The starting design was a nanobody (VHH) directed against a UrcA family protein from Novosphingobium sp. 17-62-19. All structures and binding outcomes described here were computed, and none rests on a measured affinity.

Target sequence: MKFAAALTVAALHLHANAGAREQPATDAEREQAGDTYIGCQIEKARRLDDGLSDAMTIGRAIAASCRTEMENLARVLAKGEKRDRVRLLVIDRLASHAAQDASVVVLLERKRRTDPGMRQ

Starting binder sequence: EVQLVESGGGLVQPGGSLRLSCAASDYPLEIYNVGWYRQAPGKGREFVAAISTGGSTKYADSVKGRFTISRDNSKNTVYLQMNSLRAEDTAVYYCAASLGSLSRFLYWGQGTQVTVSS

Backbone model:
């Protein structure tokens, strides 16, 4: 027996067949989890990038610092997913590439700082 | 890293059609919100269309009714069908992807040229 506990559940007066499966996340929930993870990466990139270390070194530190946010995004993306292979790929991709993904954030933040028109 | 490759651009007459593709090679694109943007010579990059992970779509006013964004997760590809093309649609078209909102920290493709000319 599963219950989906989503913010929109109160607006739906459905007889839940007491199936224990969660409802898929909404677009808003997925965007919020993604924005929270990206926000952590950007904040840490701005704090940790000394301009001297290579981006992957900083990316590894960011991945460690934002692990909770990464894990929450993975959980939200996999919520209610019936295709086991897709669910496993989401979890594996985010976890195994976290440092590489963060290093891209470092490089993009460096470009933003050096372009006066983009410093906002 | 997400790598996006656009294809399907080219030269077409006014009133014609083109179908752009945005494919990813490393990662299920289905977990990304995907958008199309375009940049004409001497102008800033502008929003064209977007599709959410849940399938919801948005369009710039200038393309509504003429352009359709769609996704085919089995081919790991997002499409932009462009009908009734006009000279002002001439631009480099970029796809972009984000795990969050498309207003925040996008991964970009290299772009594909669309030229509408008689």
């Amino acid at each position: 027996m599963k219950f989906a506990a989503a913010l929109t559940v109160a607006a739906l007066h459905l007889h839940a067949n007491a199936g224990a499966r969660e409802q898929p996340a909404t677009d808003a929930e997925r965007e919020q989890a993604g924005d929270t993870y990206i926000g952590c990466q950007i904040e840490k990139a701005r704090r940790l990038d000394d301009g001297l270390s290579d981006a992957m070194t900083i990316g590894r530190a960011i991945a460690a610092s934002c692990r909770t946010e990464m894990e929450n995004l993975a959980r939200v993306l996999a919520k209610g997913e019936k295709r086991d292979r897709v669910r496993l790929l989401v979890i594996d991709r985010l976890a195994s590439h976290a440092a590489q993904d963060a290093s891209v954030v470092v490089l993009l933040e460096r470009k933003r700082r050096t372009d006066p028109g983009m410093r906002q | 890293e997400v790598q996006l490759v656009e294809s399907g651009g080219g030269l077409v007459q006014p009133g014609g059609s083109l179908r752009l593709s945005c494919a990813a090679s490393d990662y299920p694109l289905e977990i990304y919100n995907v958008g199309w943007y375009r940049q004409a010579p001497g102008k800033g990059r502008e929003f064209v269309a977007a599709i959410s992970t849940g399938g919801s779509t948005k369009y710039a006013d200038s393309v509504k009714g003429r352009f359709t964004i769609s996704r085919d997760n089995s081919k790991n590809t997002v499409y932009l069908q462009m009908n009734s093309l006009r000279a002002e649609d001439t631009a480099v078209y970029y796809c972009a992807a984000s795990l969050g909102s498309l207003s925040r920290f996008l991964y970009w493709g290299q772009g594909t040229q669309v030229t509408v000319s008689s």

Residues are numbered sequentially along each chain, not by an antibody scheme, and all mutations were in the binder.

The binder lay against a largely helical surface. In CDR2, Ser52, Ser56 and the Gly54 backbone hydrogen-bonded to target Asp27, and Thr53 to target Arg30. CDR1 placed Ile31 against target Leu77 and Val90. CDR3 made hydrophobic contacts through Leu99, Phe105 and Tyr107, while its Ser101 and Arg104 met target Asp35. This design was the first parent sequence.

## Mutant 1: Ser101Glu/Phe105Val

Binder Ser101 had hydrogen-bonded to target Asp35 through both side chain and backbone, and binder Phe105 had rested on target Ile38, Ile42, Val105 and Leu108. Predicted affinity was essentially unchanged, and the parent sequence was kept. Binder Glu101 retained the backbone bond but sat near the like charges of target Glu31 and Asp35, while the valine only grazed target Leu108. New contacts elsewhere, including a salt bridge from binder Glu30 to target Arg93, may have offset these costs.

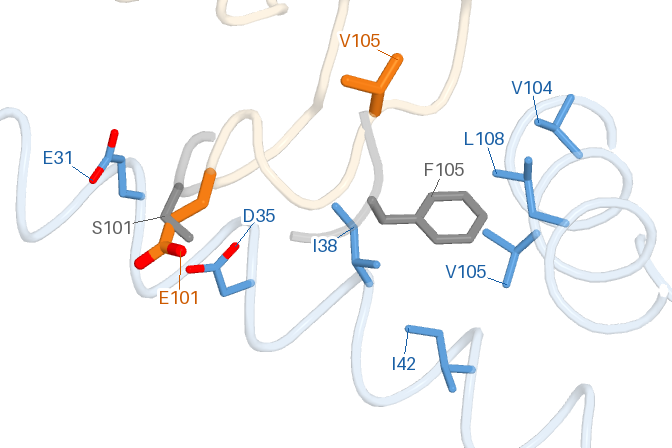
Ser101Glu/Phe105Val, with old side chains in gray, new ones in orange, and target residues including Glu31, Asp35 and Leu108 in blue. Only one of the repeated predictions is pictured each time, with dashes for its possible hydrogen bonds; the description keeps to bonds found in a majority of the models.

## Mutant 2: Thr53Asp/Ser98Leu

In the parent sequence, Thr53 hydrogen-bonded to target Arg30, and Ser98 lightly brushed target Ile38. The calculation strongly disfavored the pair. No reliable binding pose emerged, so neither mutation could be singled out. Aspartate might seem a natural partner for arginine, but any such attraction was insufficient in this combination.

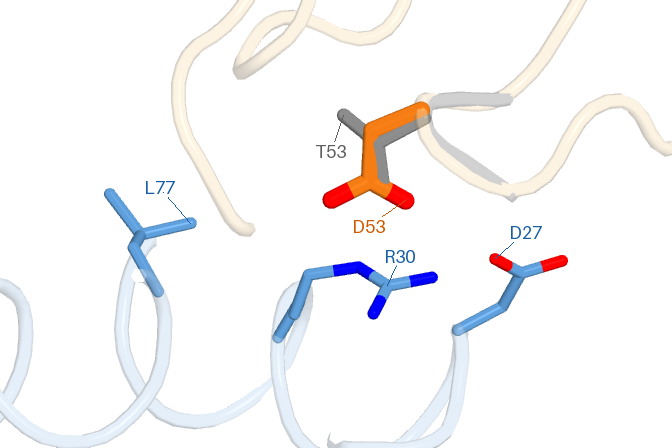
Thr53Asp overlaid on the parent pose, with target Asp27, Arg30 and Leu77.

## Mutant 3: Leu99Ser/Phe105Ile

Both mutations replaced hydrophobic CDR3 residues: Leu99, which lay against target Tyr37 and Leu73, and Phe105, which covered the patch around target Ile42. Predicted affinity was much lower, and the binder could not be placed with confidence. A small polar serine would plausibly forfeit the leucine's packing, although its effect was not isolated.

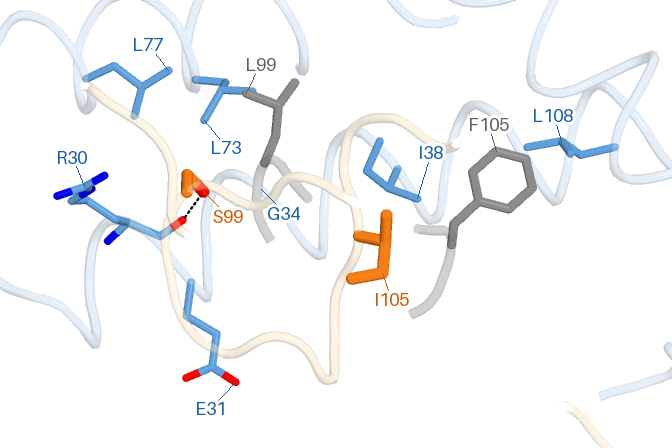
Leu99Ser/Phe105Ile among target residues including Ile38, Leu73 and Leu108.

## Mutant 4: Gly100His/Arg104Gly

Binder Gly100 had skimmed target Glu31, Gly34, Asp35 and Ile38, and binder Arg104 had leaned on target Asp35. This mutant was expected to be a far weaker binder. Its pose was uncertain. Histidine may not have fitted so close to the helix, and removing the arginine also took a positive charge away from an acidic surface.

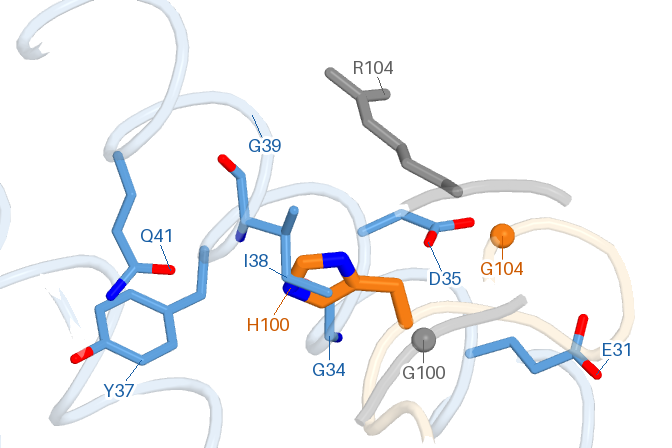
Gly100His/Arg104Gly superimposed on the parent pose, near target Glu31, Gly34, Asp35 and Ile38.

## Mutant 5: Ile31Phe/Gly54Ser

Ile31 in CDR1 had contacted target Leu77 and Val90, and Gly54 in CDR2 had made a backbone hydrogen bond to target Asp27. The pair was predicted to boost binding, and this mutant became the parent sequence. The phenylalanine kept the isoleucine's partners and also reached target Arg93 and Leu94, while the serine hydrogen-bonded to target Asp27. Further hydrogen bonds appeared, from binder Asp26 to target His97 and from binder Tyr32 and Tyr107 to target Asp101. The larger ring probably covered the hydrophobic patch more fully, but either mutation could have contributed.

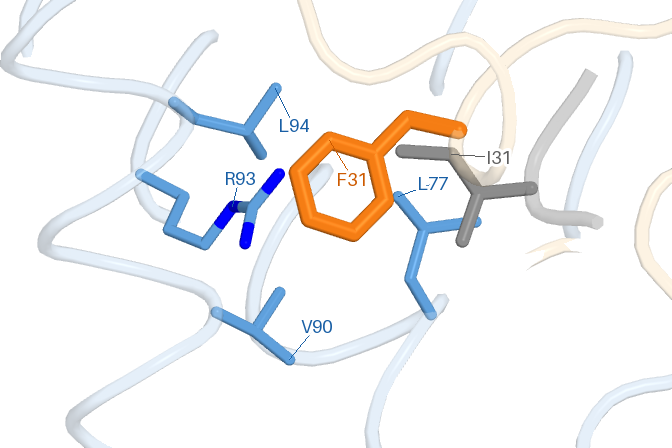
Ile31Phe with target Leu77, Val90, Arg93 and Leu94.

## Mutant 6: Leu99Ile/Gly100Ala

Binder Leu99 now touched target Tyr37, Ile38 and Leu73, with the adjacent Gly100 just reaching the helix around target Gly34. These mutations were predicted to diminish binding sharply, and no dependable pose was found. Both were chemically conservative, suggesting that the loop had little room for a branch nearer the backbone, an added methyl group, or the two together.

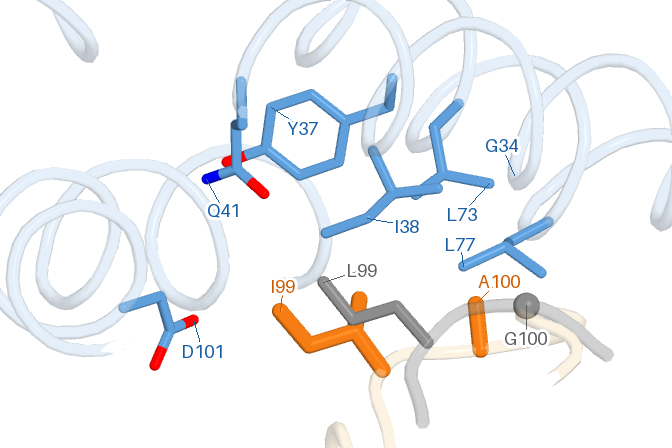
Leu99Ile/Gly100Ala beside target Gly34, Tyr37, Ile38 and Leu73.

## Mutant 7: Gly100Ile/Ser101Leu

Aliphatic side chains replaced binder Gly100, which lightly touched the target helix, and binder Ser101, which hydrogen-bonded to target Asp35. Predicted affinity was far lower. The model gave no trustworthy contacts, but crowding at the glycine position and hydrophobic bulk against acidic target residues were both plausible causes.

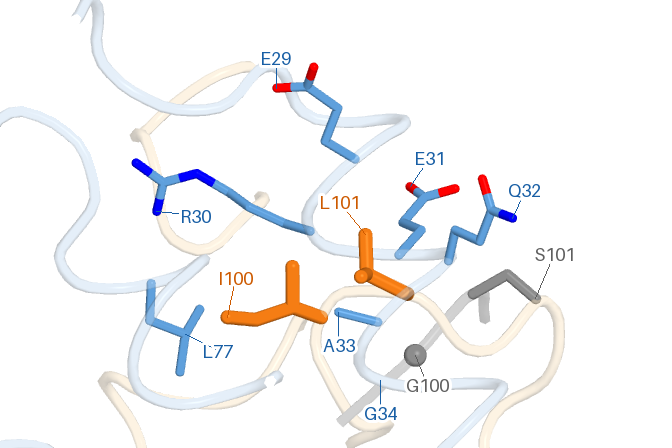
Gly100Ile/Ser101Leu laid onto the parent pose, with target residues including Arg30, Glu31 and Gly34.

## Mutant 8: Tyr107Gln

Binder Tyr107 had rested on target Val104 and hydrogen-bonded to the backbone of target Asp101. Its replacement was predicted to be very harmful. Glutamine scarcely reached target Val104, and the pose shifted. Binder Pro28 and Tyr32 lost their contacts, while other binder residues met target Met1 and Phe3. The aromatic ring probably helped hold the binder's orientation in a way that a flexible polar side chain could not.

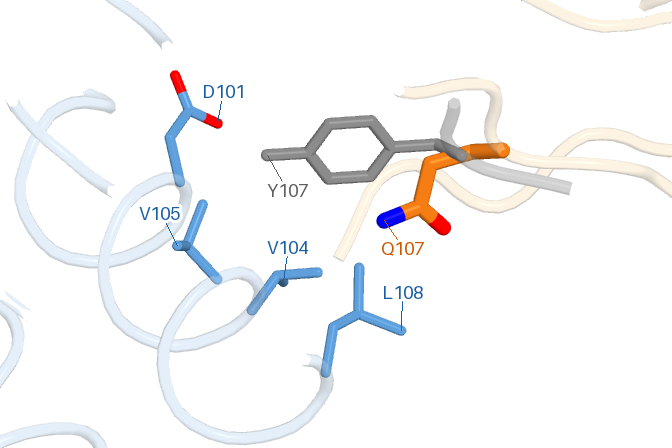
Tyr107Gln with target Asp101, Val104, Val105 and Leu108.

## Mutant 9: Ser56Gly

Ser56 was one of the CDR2 residues hydrogen-bonded to target Asp27. The calculation heavily disfavored glycine here. The bond disappeared, leaving only a marginal contact. The hydroxyl thus seemed important even with neighboring serines engaging the same carboxylate, and glycine may also have loosened the loop.

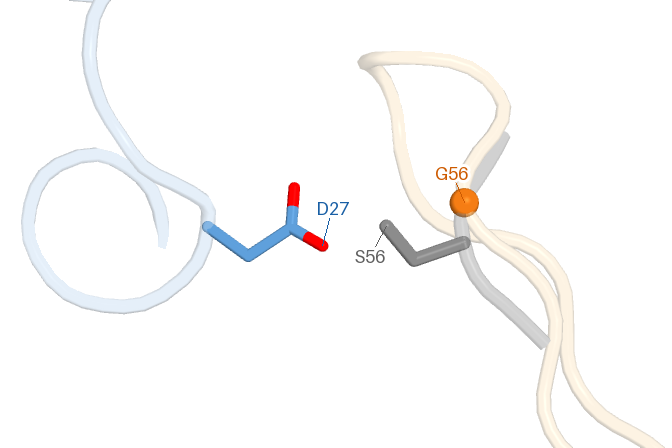
Ser56Gly next to target Asp27.

## Mutant 10: Tyr32Phe

This mutation removed the hydroxyl of binder Tyr32, a CDR1 residue that had hydrogen-bonded to target Asp101. The mutant was expected to be a much stronger binder and became the parent sequence. The phenylalanine itself made no persistent target contact. Binder Leu106 came to lie against target Asp101, and the backbone bond of binder Asp26 moved from target His97 to target Arg93. These contacts did not readily explain so large a gain. The tyrosine's hydrogen bond may not have repaid the cost of stripping water from its polar groups.

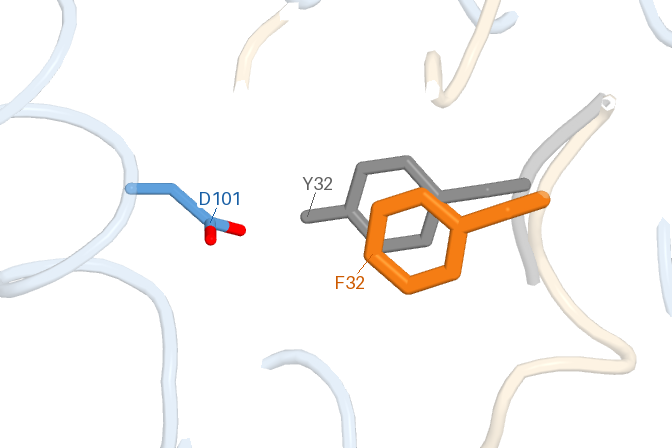
Tyr32Phe and target Asp101.

## Mutant 11: Ser54Thr/Phe105Val

Binder Ser54 had hydrogen-bonded to target Asp27, whereas binder Phe105 by now only grazed target Leu108. Predicted affinity was higher, and both mutations entered the parent sequence. Threonine preserved the hydrogen bond and added packing against target Asp27 and Arg30. The valine remained peripheral, and binder Leu106 moved from target Asp101 to target Ile38. Threonine's extra methyl group was a plausible contributor, but its effect could not be separated from the CDR3 change.

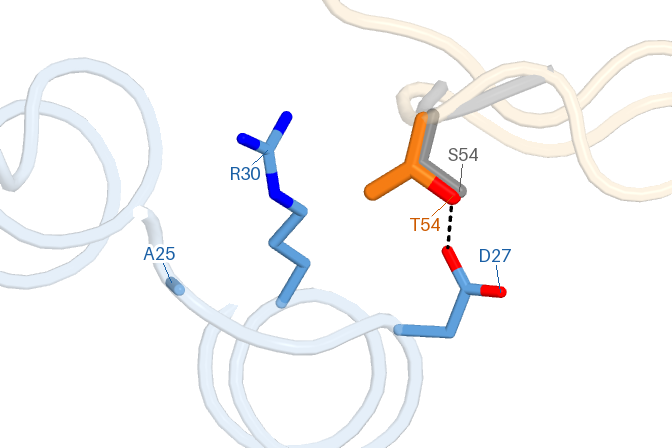
Ser54Thr with target Ala25, Asp27 and Arg30.

## Mutant 12: Thr53Tyr/Thr54Tyr

Binder Thr53 and Thr54 had hydrogen-bonded to target Arg30 and Asp27, respectively. The two tyrosines were predicted to diminish binding. Binder Tyr53 lay against target Arg30 and Leu77 and bonded to the latter's backbone, while binder Tyr54 reached target Ala25 and the backbone of target Val76. Both original hydrogen bonds were lost, and the new contacts apparently did not make up for them.

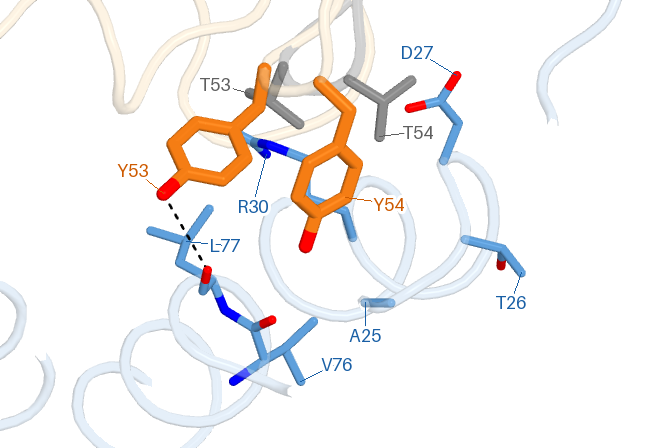
Thr53Tyr/Thr54Tyr among target residues including Ala25, Asp27, Arg30, Val76 and Leu77.

## Mutant 13: Thr54Ser/Ser101Pro

Binder Thr54 had engaged target Asp27 and Arg30, and binder Ser101 had touched target Glu31 while making a backbone hydrogen bond to target Asp35. The combination was predicted to be severely harmful and gave no credible pose. Serine had already been accommodated at position 54, so proline was the likelier cause: it restricts loop shape and has no backbone amide hydrogen to donate.

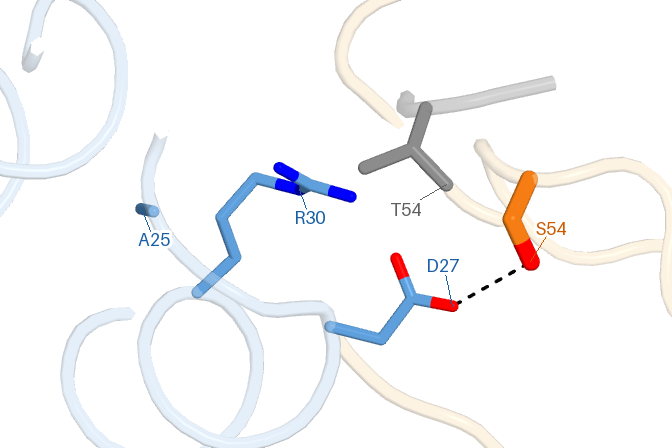
Thr54Ser beside target Ala25, Asp27 and Arg30.

## Mutant 14: Ser98Trp

Binder Ser98 had made only glancing contact with target Ile38. With tryptophan there, predicted affinity was much lower, and the binding mode was unresolved. Together with the earlier mutant containing Ser98Leu, this suggested that the position lacked room for bulk. A sparse contact need not mean an empty pocket.

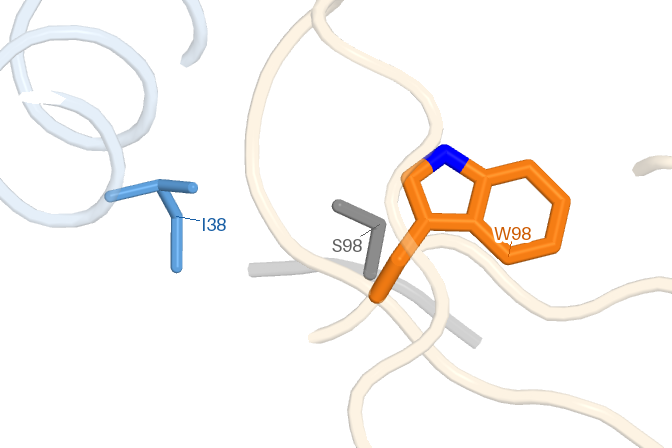
Ser98Trp with target Ile38.

## Mutant 15: Leu99Ala/Gly100Ala

Alanines replaced binder Leu99, which sat against target Tyr37 and Leu73, and binder Gly100, which skirted the helix near target Gly34. A far weaker binder was expected, with no reliable pose. Lost leucine packing, crowding at the glycine position, or both could have been responsible.

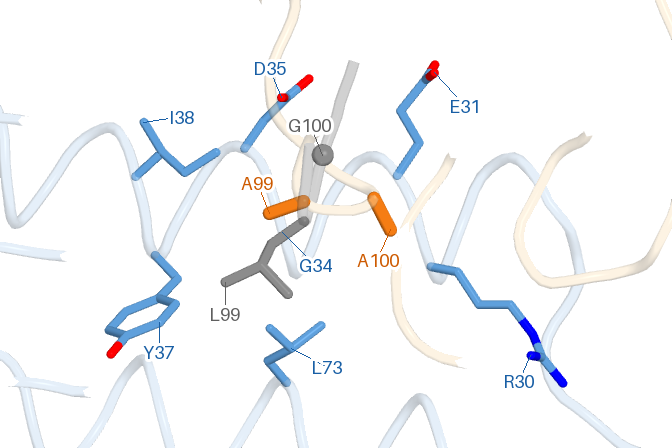
Leu99Ala/Gly100Ala overlaid on the parent pose, near target Gly34, Tyr37, Ile38 and Leu73.

## Mutant 16: Phe31Tyr/Thr53Ser

Binder Phe31 had covered target Leu77, Val90, Arg93 and Leu94, and binder Thr53 had hydrogen-bonded to target Arg30. The pair was predicted to be harmless but offered no gain, so the parent sequence was retained. Both new residues kept the same partners, suggesting that the useful features were an aromatic ring at position 31 and a small hydroxyl side chain at position 53.

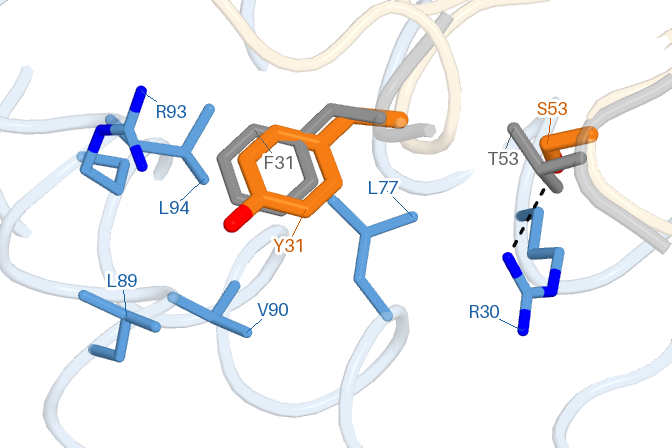
Phe31Tyr/Thr53Ser with target residues including Arg30, Leu77, Val90, Arg93 and Leu94.

## Resulting design and target preferences

The best design was mutant 11, which carried Ile31Phe/Tyr32Phe/Gly54Thr/Phe105Val relative to the start. Its predicted affinity was much higher than that of the starting design, and its interface was modelled with confidence.

Final binder sequence: EVQLVESGGGLVQPGGSLRLSCAASDYPLEFFNVGWYRQAPGKGREFVAAISTTGSTKYADSVKGRFTISRDNSKNTVYLQMNSLRAEDTAVYYCAASLGSLSRVLYWGQGTQVTVSS

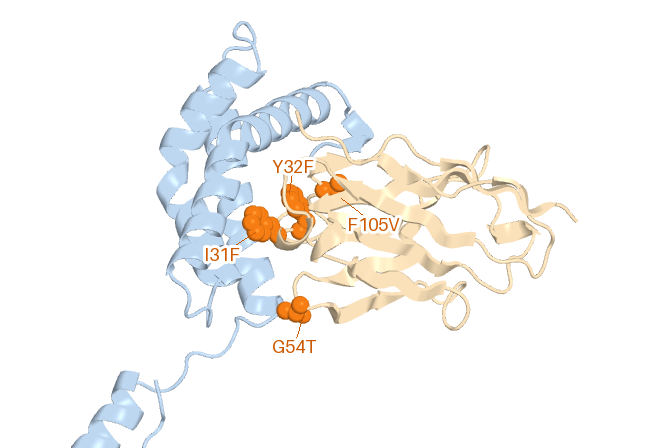
The whole final complex, with the target in pale blue, the binder in pale orange, and side chains that differ from the start as orange spheres.

The predictions favored small hydroxyl side chains at binder positions 52, 53, 54 and 56, hydrogen-bonded to target Asp27 and Arg30. They also favored an aromatic ring at binder position 31, on the patch around target Leu77 and Leu94, and binder Tyr107 against target Asp101 and Val104. Binder Tyr27 engaged target Leu94, His97 and Asp101 but was never varied. Phenylalanine was preferred to tyrosine at binder position 32, and position 105 did not appear to need a ring.

In CDR3, the calculation favored keeping Ser98, Leu99 and Gly100, with the leucine on target Tyr37 and Leu73, followed by a residue able to make a backbone hydrogen bond to target Asp35. The clearest changes to avoid, each disfavored on its own, were Ser56Gly, Ser98Trp and Tyr107Gln. Tyrosines at binder positions 53 and 54, proline at 101 and every replacement tried at 99 or 100 were also disfavored, although that evidence came only from paired mutations.